# Editing a minibinder against a bacterial MIP18 family-like domain-containing protein

Target sequence: MSDANTPMEGTPLIQPSTTDHPLYDNVVEACRSVYDPEIPVNIQDLGLIYTIKINDENEVKVLMSLTAPGCPVAGEMPGWVADAIEPLAGVKTVDVELVWEPQWGMDMMSDEARLELGFM

Starting binder: SLSPDVRRAIRDFLNFSIYYQNYFVNYEKGRGSREELERLEREDEVWRKFMRRVIREWREELRRQQ

Predicted complex (target, then binder):
Amino acid sequence: MSDANTPMEGTPLIQPSTTDHPLYDNVVEACRSVYDPEIPVNIQDLGLIYTIKINDENEVKVLMSLTAPGCPVAGEMPGWVADAIEPLAGVKTVDVELVWEPQWGMDMMSDEARLELGFM
Amino acid sequence: SLSPDVRRAIRDFLNFSIYYQNYFVNYEKGRGSREELERLEREDEVWRKFMRRVIREWREELRRQQ
Repeated sequence: MSDANTPMEGTPLIQPSTTDHPLYDNVVEACRSVYDPEIPVNIQDLGLIYTIKINDENEVKVLMSLTAPGCPVAGEMPGWVADAIEPLAGVKTVDVELVWEPQWGMDMMSDEARLELGFM
Repeated sequence: SLSPDVRRAIRDFLNFSIYYQNYFVNYEKGRGSREELERLEREDEVWRKFMRRVIREWREELRRQQ
């Protein structure tokens, strides 16, 4: 097996987002409107949105995770994210994919969310 | 703001959720047992019902205090 496909020690697995795209900030704000049903924090502040890629044709790809596996949540929350992004002016398509690696952890939450939940 | 009881419930739920997620990932790699995974799935369902009630009651209490 090739080592090229194995993450190096200490290397994050999260792919970079297209932060310089004109729609990026609007997509991030749309993600802030989506809430976890069991935790009163939006999924962006929870750190569940791993990557937002937007190409020159305004096609949006989102990689996200969940705090734990759950069959109904796996079918529902990506749809909620897509529903929040699709109506944004300029967005052509949205594809939201669940990923399980890297595993989500509390250190992925924003400082504000960690403070509010009592983890700091 | 969150009450101390609600914060504790969320913290306990997230600690459970991290354990369950880790077990699930390892199970997909051929580790652990299906019986334990199924137990965790049932516990997760109980946790989620409990958390939805906790959050709903907290929001109702905030509304009464407004």

All structures and changes in binding described here were predicted, not measured.

## p.Arg11Met/p.Leu14Met/p.Asn22Val/p.Phe24Ile

Relative to the starting binder, these edits were likely very detrimental to binding. On the binder's first helix, Leu14 had nestled among the target's Ile39, Thr67, Trp104, Met106 and Phe119, while Arg11 met Phe119 and Phe24 met Pro69. The mutant could not be placed reliably, leaving the cause unclear.

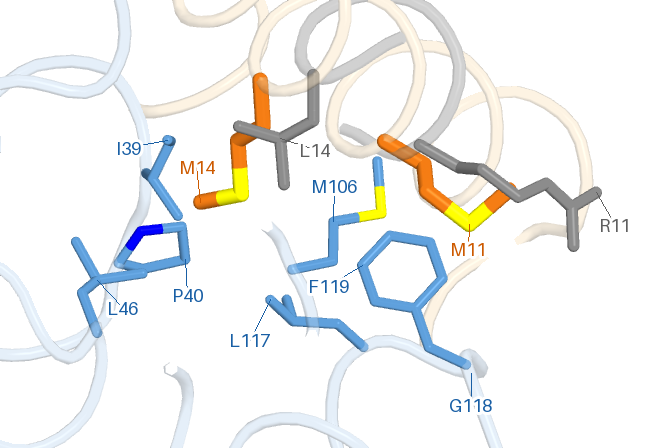
p.Leu14Met and p.Arg11Met overlaid on the earlier pose near target Ile39, Met106 and Phe119, with old side chains gray, new ones orange and target residues blue. Dashes in these pictures mark polar contacts in a single prediction; only those that persist from model to model count as bonds in the text.

## p.Ile10Gln/p.Phe13Trp/p.Tyr20Val/p.Gln21Met

Together, these edits sharply decreased predicted affinity, and no convincing complex emerged. Methionine could not reproduce Gln21's side-chain hydrogen bonds to the target backbone at Thr67 and Trp104, and glutamine put a polar group where Ile10 had met the target's Pro40 and Leu117. Either may have contributed.

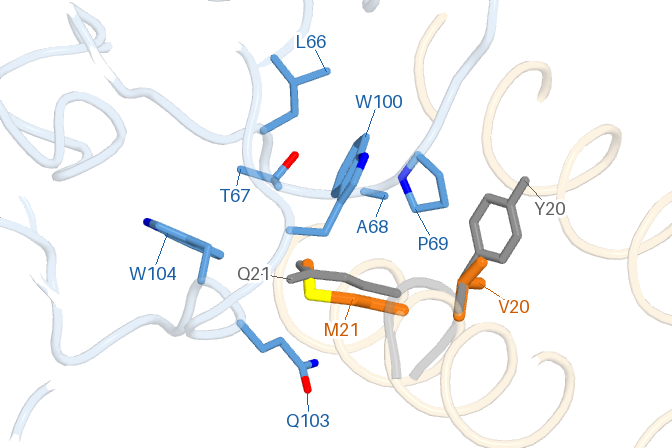
p.Gln21Met and p.Tyr20Val overlaid on the earlier pose near target Thr67, Pro69 and Trp104.

## p.Arg48His

The modelled interaction lost strength against the current lead, still the starting binder. On the second helix, Arg48 had formed a salt bridge with the target's Glu38. Histidine hydrogen-bonded to that glutamate and reached Cys71 and Pro72, but its shorter, mostly neutral side chain apparently suited the acidic site less well.

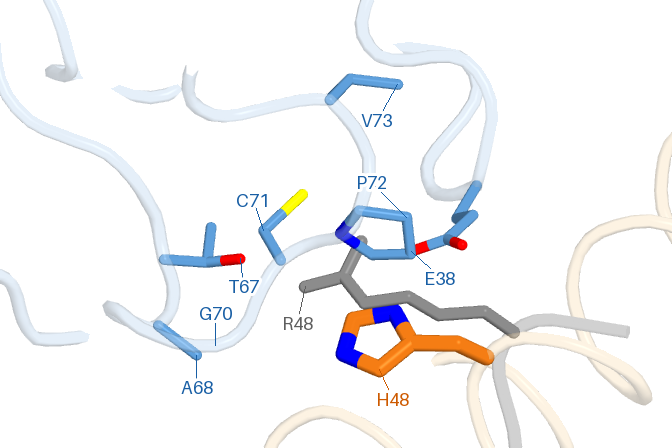
p.Arg48His beside target Glu38, Cys71 and Pro72.

## p.Arg52Tyr

Carrying p.Arg52Tyr, the binder formed a weaker predicted interaction than the current lead. Arg52, one turn along from Arg48, had also paired with the target's Glu38. Uncharged tyrosine found no lasting contact, suggesting that the salt bridge mattered.

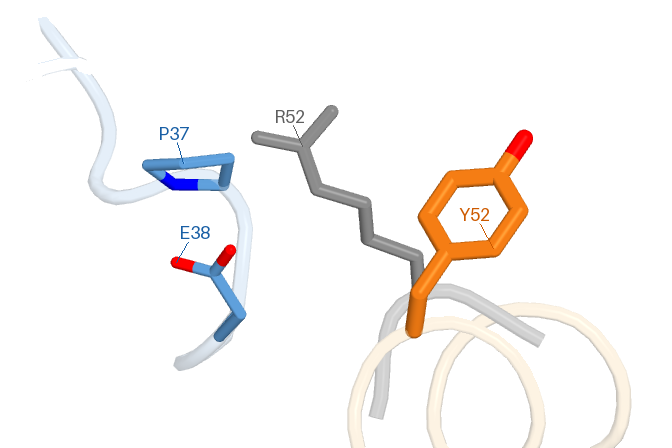
p.Arg52Tyr near target Pro37 and Glu38.

## p.Arg7Ser

Predicted affinity after p.Arg7Ser stood above that of the current lead, and this mutant took its place. Early in the first helix, Arg7 had hydrogen-bonded to the target backbone at Glu116; serine bonded to the backbone of Leu117 instead. A short side chain may have made such a bond with less loss of flexibility.

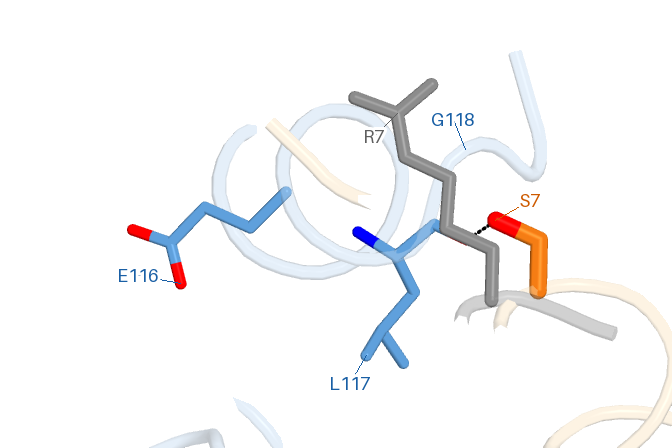
p.Arg7Ser beside target Glu116 and Leu117.

## p.Ile10Glu/p.Arg11Ile/p.Lys29Phe/p.Arg52Glu

This mutant was dropped, with far worse predicted binding and no dependable placement. It put a charge at Ile10's hydrophobic contact, removed Lys29's salt bridge partner role with the target's Glu101, and swapped Arg52 for an acid that would probably repel the target's Glu38.

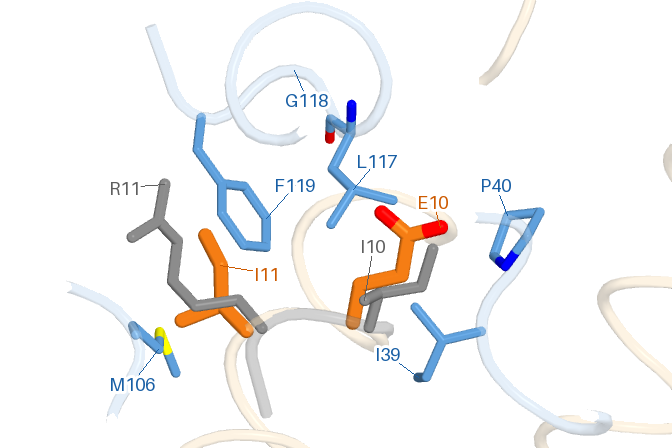
p.Ile10Glu and p.Arg11Ile overlaid on the earlier pose near target Ile39, Leu117 and Phe119.

## p.Leu14Asn/p.Ser17Glu/p.Tyr20Phe/p.Arg59Glu

Relative to the current lead, this set was likely very harmful to binding, and its pose was unresolved. Asparagine was a plausible misfit in Leu14's greasy pocket, while glutamate added bulk and charge where Ser17 had rested against the target's Thr67.

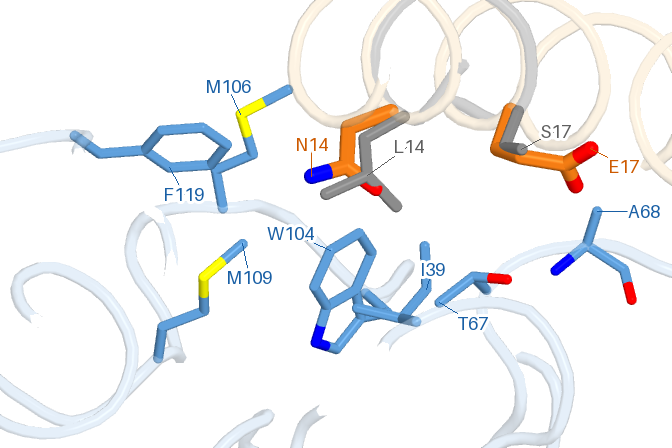
p.Leu14Asn and p.Ser17Glu overlaid on the earlier pose near target Thr67, Trp104 and Phe119.

## p.Ser17Asn

Within the binder, p.Ser17Asn decreased predicted affinity. Asparagine kept serine's contact with the target's Thr67 and added Ala68, but the binder's Leu14 lost Thr67 and its Phe24 lost Trp100. The larger side chain may have nudged the helix out of place.

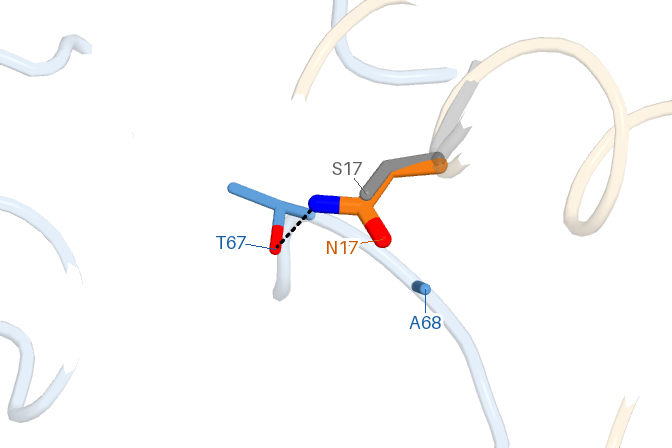
p.Ser17Asn beside target Thr67 and Ala68.

## p.Arg11Val

The predicted interaction weakened against the current lead. Valine still touched the target's Phe119, although the binder's Phe24 slipped away from Trp100. The contacts did not clearly explain the loss; valine's poor fit in helices was one possibility.

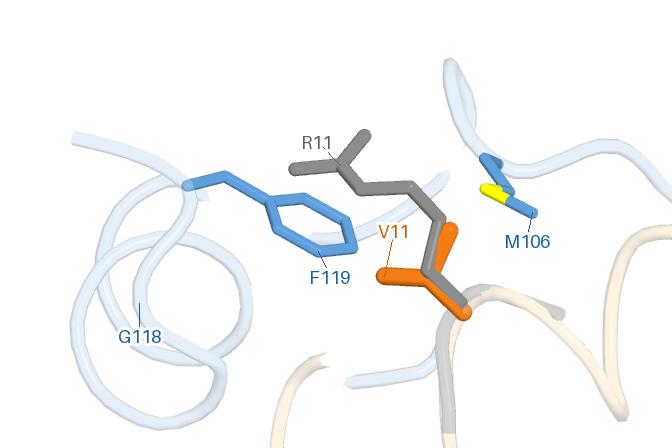
p.Arg11Val beside target Met106 and Phe119.

## p.Leu2Lys/p.Ser7Ile/p.Asn15Phe/p.Gln21Thr

Carrying these edits, the binder was expected to bind more weakly than the current lead. Lys2 gained a salt bridge with the target's Glu116, and Phe15 settled against Met106. However, Ile7 gave up the hydrogen bond to Leu117, and the shorter Thr21 kept the backbone bond to Thr67 while losing those to Leu66 and Trp104. The losses apparently outweighed the gains.

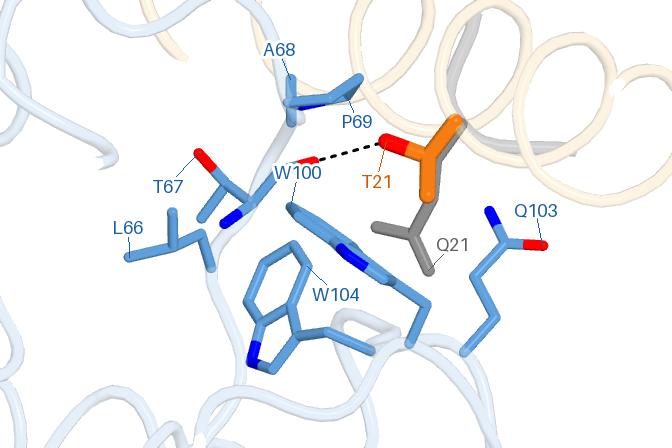
p.Gln21Thr near target Leu66, Thr67 and Trp104.

## p.Leu14Glu/p.Ile18Met/p.Tyr20Asn/p.Arg48Met

Predicted affinity fell far below that of the current lead, with no trustworthy pose. Burying a glutamate in Leu14's pocket would probably be costly, though the mutant also removed Tyr20's ring from the target's Ala68 and Pro69, and Arg48's charge from Glu38.

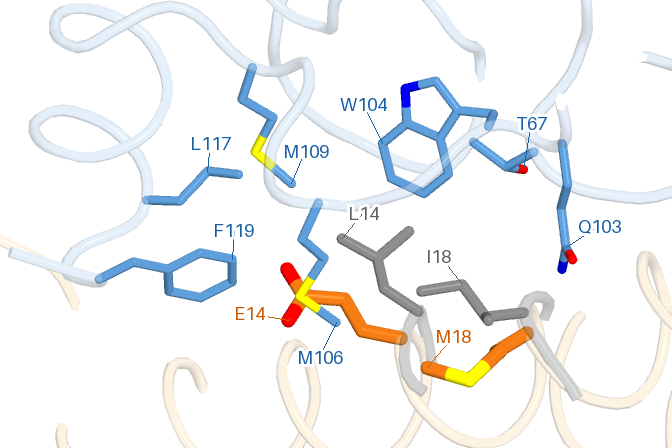
p.Ile18Met and p.Leu14Glu overlaid on the earlier pose near target Trp104, Met106 and Phe119.

## p.Ser7Ala/p.Ser17Lys/p.Phe24Tyr/p.Arg52His

This mutant was set aside, predicted to bind far worse. Lys17 made a salt bridge with the target's Glu38, but His52 no longer held that residue, Ala7 lost the bond to Leu117, and Tyr24 lost Trp100. The binder's Leu14, Tyr20 and Gln21 also shed contacts with Thr67 or Ala68, consistent with crowding at position 17.

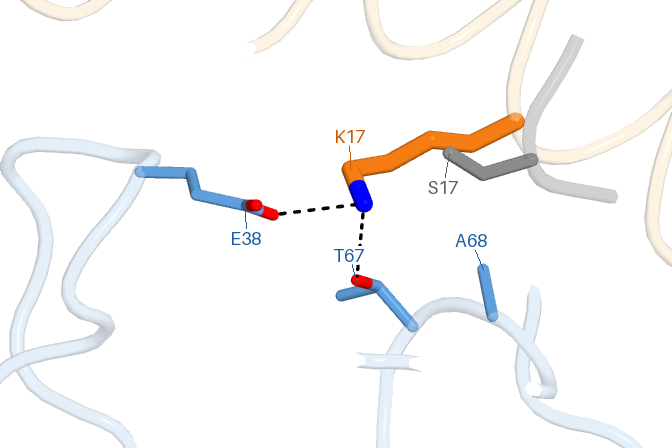
p.Ser17Lys beside target Glu38, Thr67 and Ala68.

## p.Met51Pro

Relative to the current lead, p.Met51Pro was likely severely detrimental to binding. Methionine's contact with the target's Glu38 vanished, and on the other helix Ile10 lost Pro40 and Leu117, while Tyr20 lost Ala68. Proline lacks the backbone NH that a helix needs, so it may have distorted the fold.

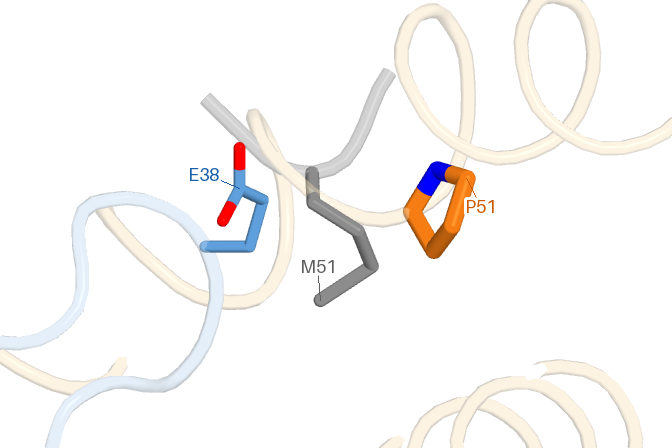
p.Met51Pro near target Glu38.

## p.Leu14Ala/p.Ser17Gln/p.Ile18Thr/p.Val25Ala

These edits greatly decreased the binder's computed affinity and left its position uncertain. Shrinking Leu14 and making Ile18 polar probably stripped hydrophobic cover from the target's Trp104 and Met106, although position 17 also grew.

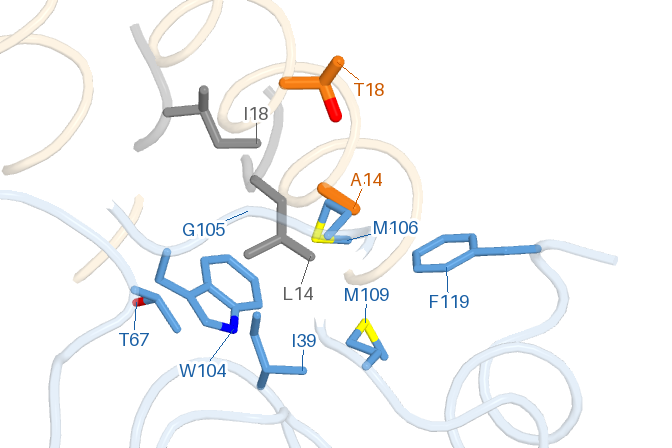
p.Leu14Ala and p.Ile18Thr overlaid near target Trp104, Met106 and Phe119.

## p.Val25Pro

The modelled interaction lost much of the current lead's strength. Val25 had only grazed the target's Trp100 and Glu101, and proline merely brushed Gln103. Yet the binder's Ile18 lost its backbone hydrogen bond to Gln103, Leu14 lost Thr67, and Phe24 lost Trp100, suggesting a disturbed first helix.

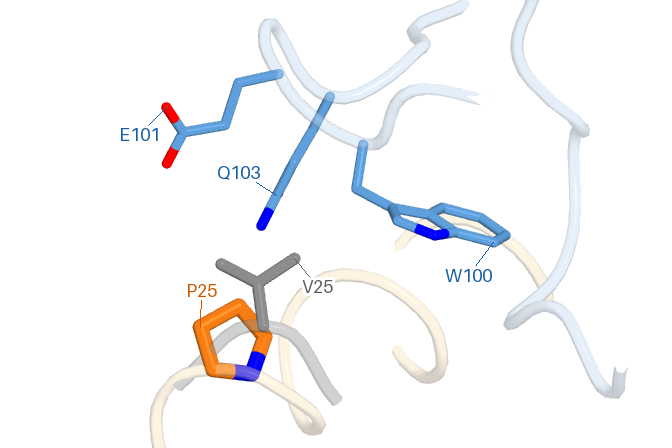
p.Val25Pro near target Trp100, Glu101 and Gln103.

## p.Leu14Phe/p.Tyr20Thr/p.Asp44Glu/p.Arg59Asn

With these edits, the binder formed a far weaker predicted interaction than the current lead. Phe14 kept leucine's partners and reached the target's Met109, and Glu44 met Gly70, but Thr20 left Ala68 and Pro69. The binder's Ile10, Ile18 and Gln21 lost contacts too. An overfilled pocket or the missing tyrosine ring could have been responsible.

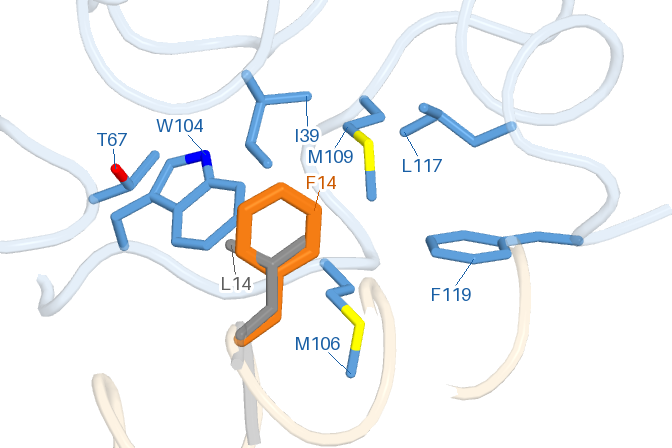
p.Leu14Phe among target Ile39, Trp104, Met109 and Phe119.

## p.Phe13Trp/p.Ile18Met/p.Gln21Asn/p.Arg48Asn

Expected affinity stood far below that of the current lead, and the model offered no credible complex. Asparagine may have been too short for Gln21's backbone partners, and it could not supply Arg48's charge. Tryptophan also added bulk beside the target's Glu38 and Ile39.

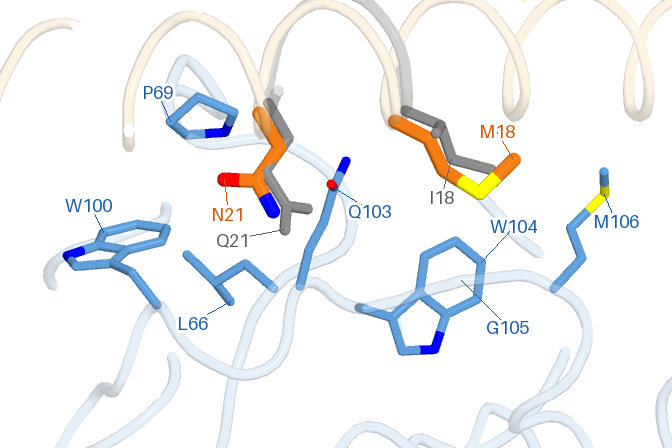
p.Gln21Asn and p.Ile18Met near target Leu66, Gln103 and Trp104.

## p.Ser3Thr/p.Phe13Tyr/p.Gln21Arg/p.Leu62Glu

This mutant was a keeper, predicted to bind better, and became the current lead. Arg21 retained glutamine's hydrogen bond to the target backbone at Leu66 and traded those at Thr67 and Trp104 for bonds to Ser65 and the Trp100 backbone. It also lay against both tryptophans. Tyr13 kept phenylalanine's partners, positions 3 and 62 stayed clear of the target, and the binder's Arg48 lost its salt bridge. Arginine's reach was a plausible source of the gain, but it was never tested alone.

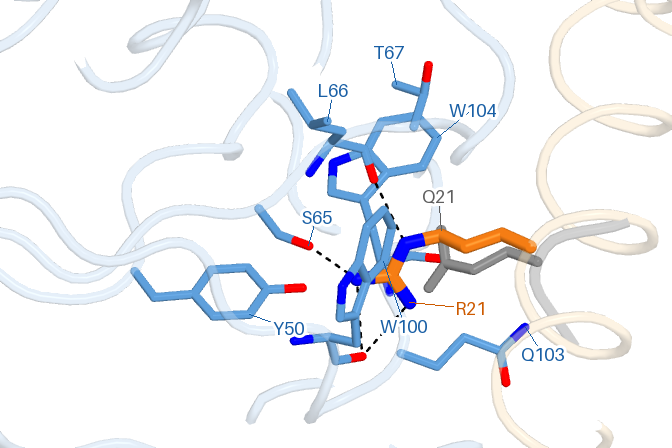
p.Gln21Arg among target Ser65, Leu66, Trp100 and Trp104.

## p.Ser7Met/p.Ile10Glu/p.Ile18Glu/p.Phe24Leu

Relative to the new lead, these edits were likely highly detrimental to binding, and no reliable pose was found. Glutamates replaced the isoleucines covering the target's Ile39, Leu117, Phe119, Trp104 and Met106, probably a poor match for such nonpolar surfaces. Methionine also lacked Ser7's hydroxyl.

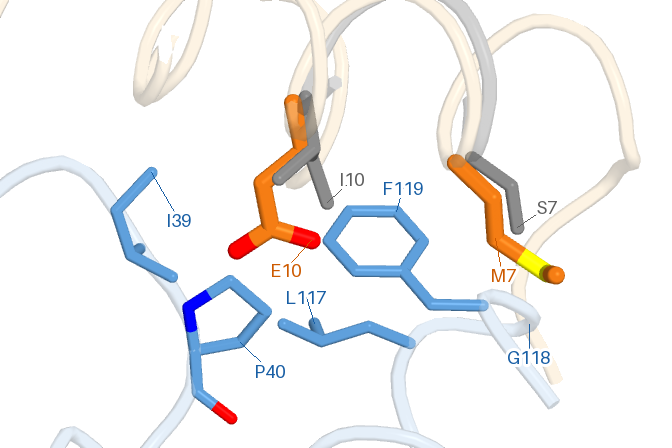
p.Ile10Glu and p.Ser7Met overlaid on the earlier pose near target Ile39, Leu117 and Phe119.

## What the predictions favor

The best design combined p.Arg7Ser with p.Ser3Thr/p.Phe13Tyr/p.Gln21Arg/p.Leu62Glu. It was predicted to bind far better than the starting binder, through a confidently modelled interface.

Final binder: SLTPDVSRAIRDYLNFSIYYRNYFVNYEKGRGSREELERLEREDEVWRKFMRRVIREWREEERRQQ

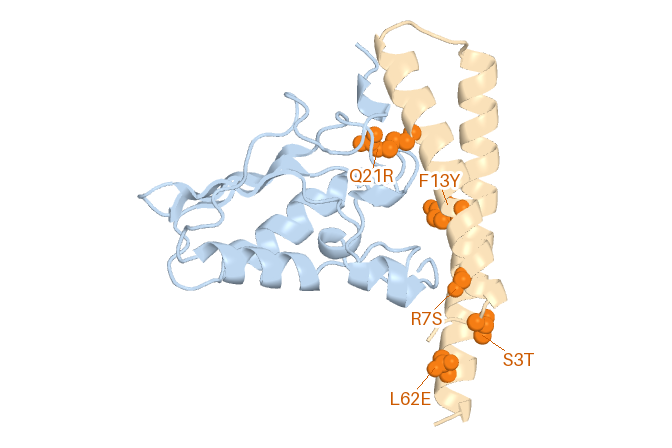
The final complex, with the target pale blue, the binder pale orange and side chains that differ from the start as orange spheres.

On the binder's first helix, the predictions favored medium-sized hydrophobic residues at 10, 14 and 18, facing the target's Ile39, Trp104, Met106, Leu117 and Phe119, and aromatic rings at 20 and 24 over Pro69. That evidence came from combined edits, as did the support for a long hydrogen-bond donor at 21 and for Lys29 opposite the target's Glu101. Single edits favored serine over arginine at 7, serine over asparagine at 17, and arginine over valine at 11.

On the second helix, arginines at 48 and 52 suited the target's Glu38, though only Arg52 kept its salt bridge in the final design. The predictions argued against proline in either helix, extra bulk at 17, and polar or acidic residues on the hydrophobic face, and a new contact seldom paid off when established ones were lost.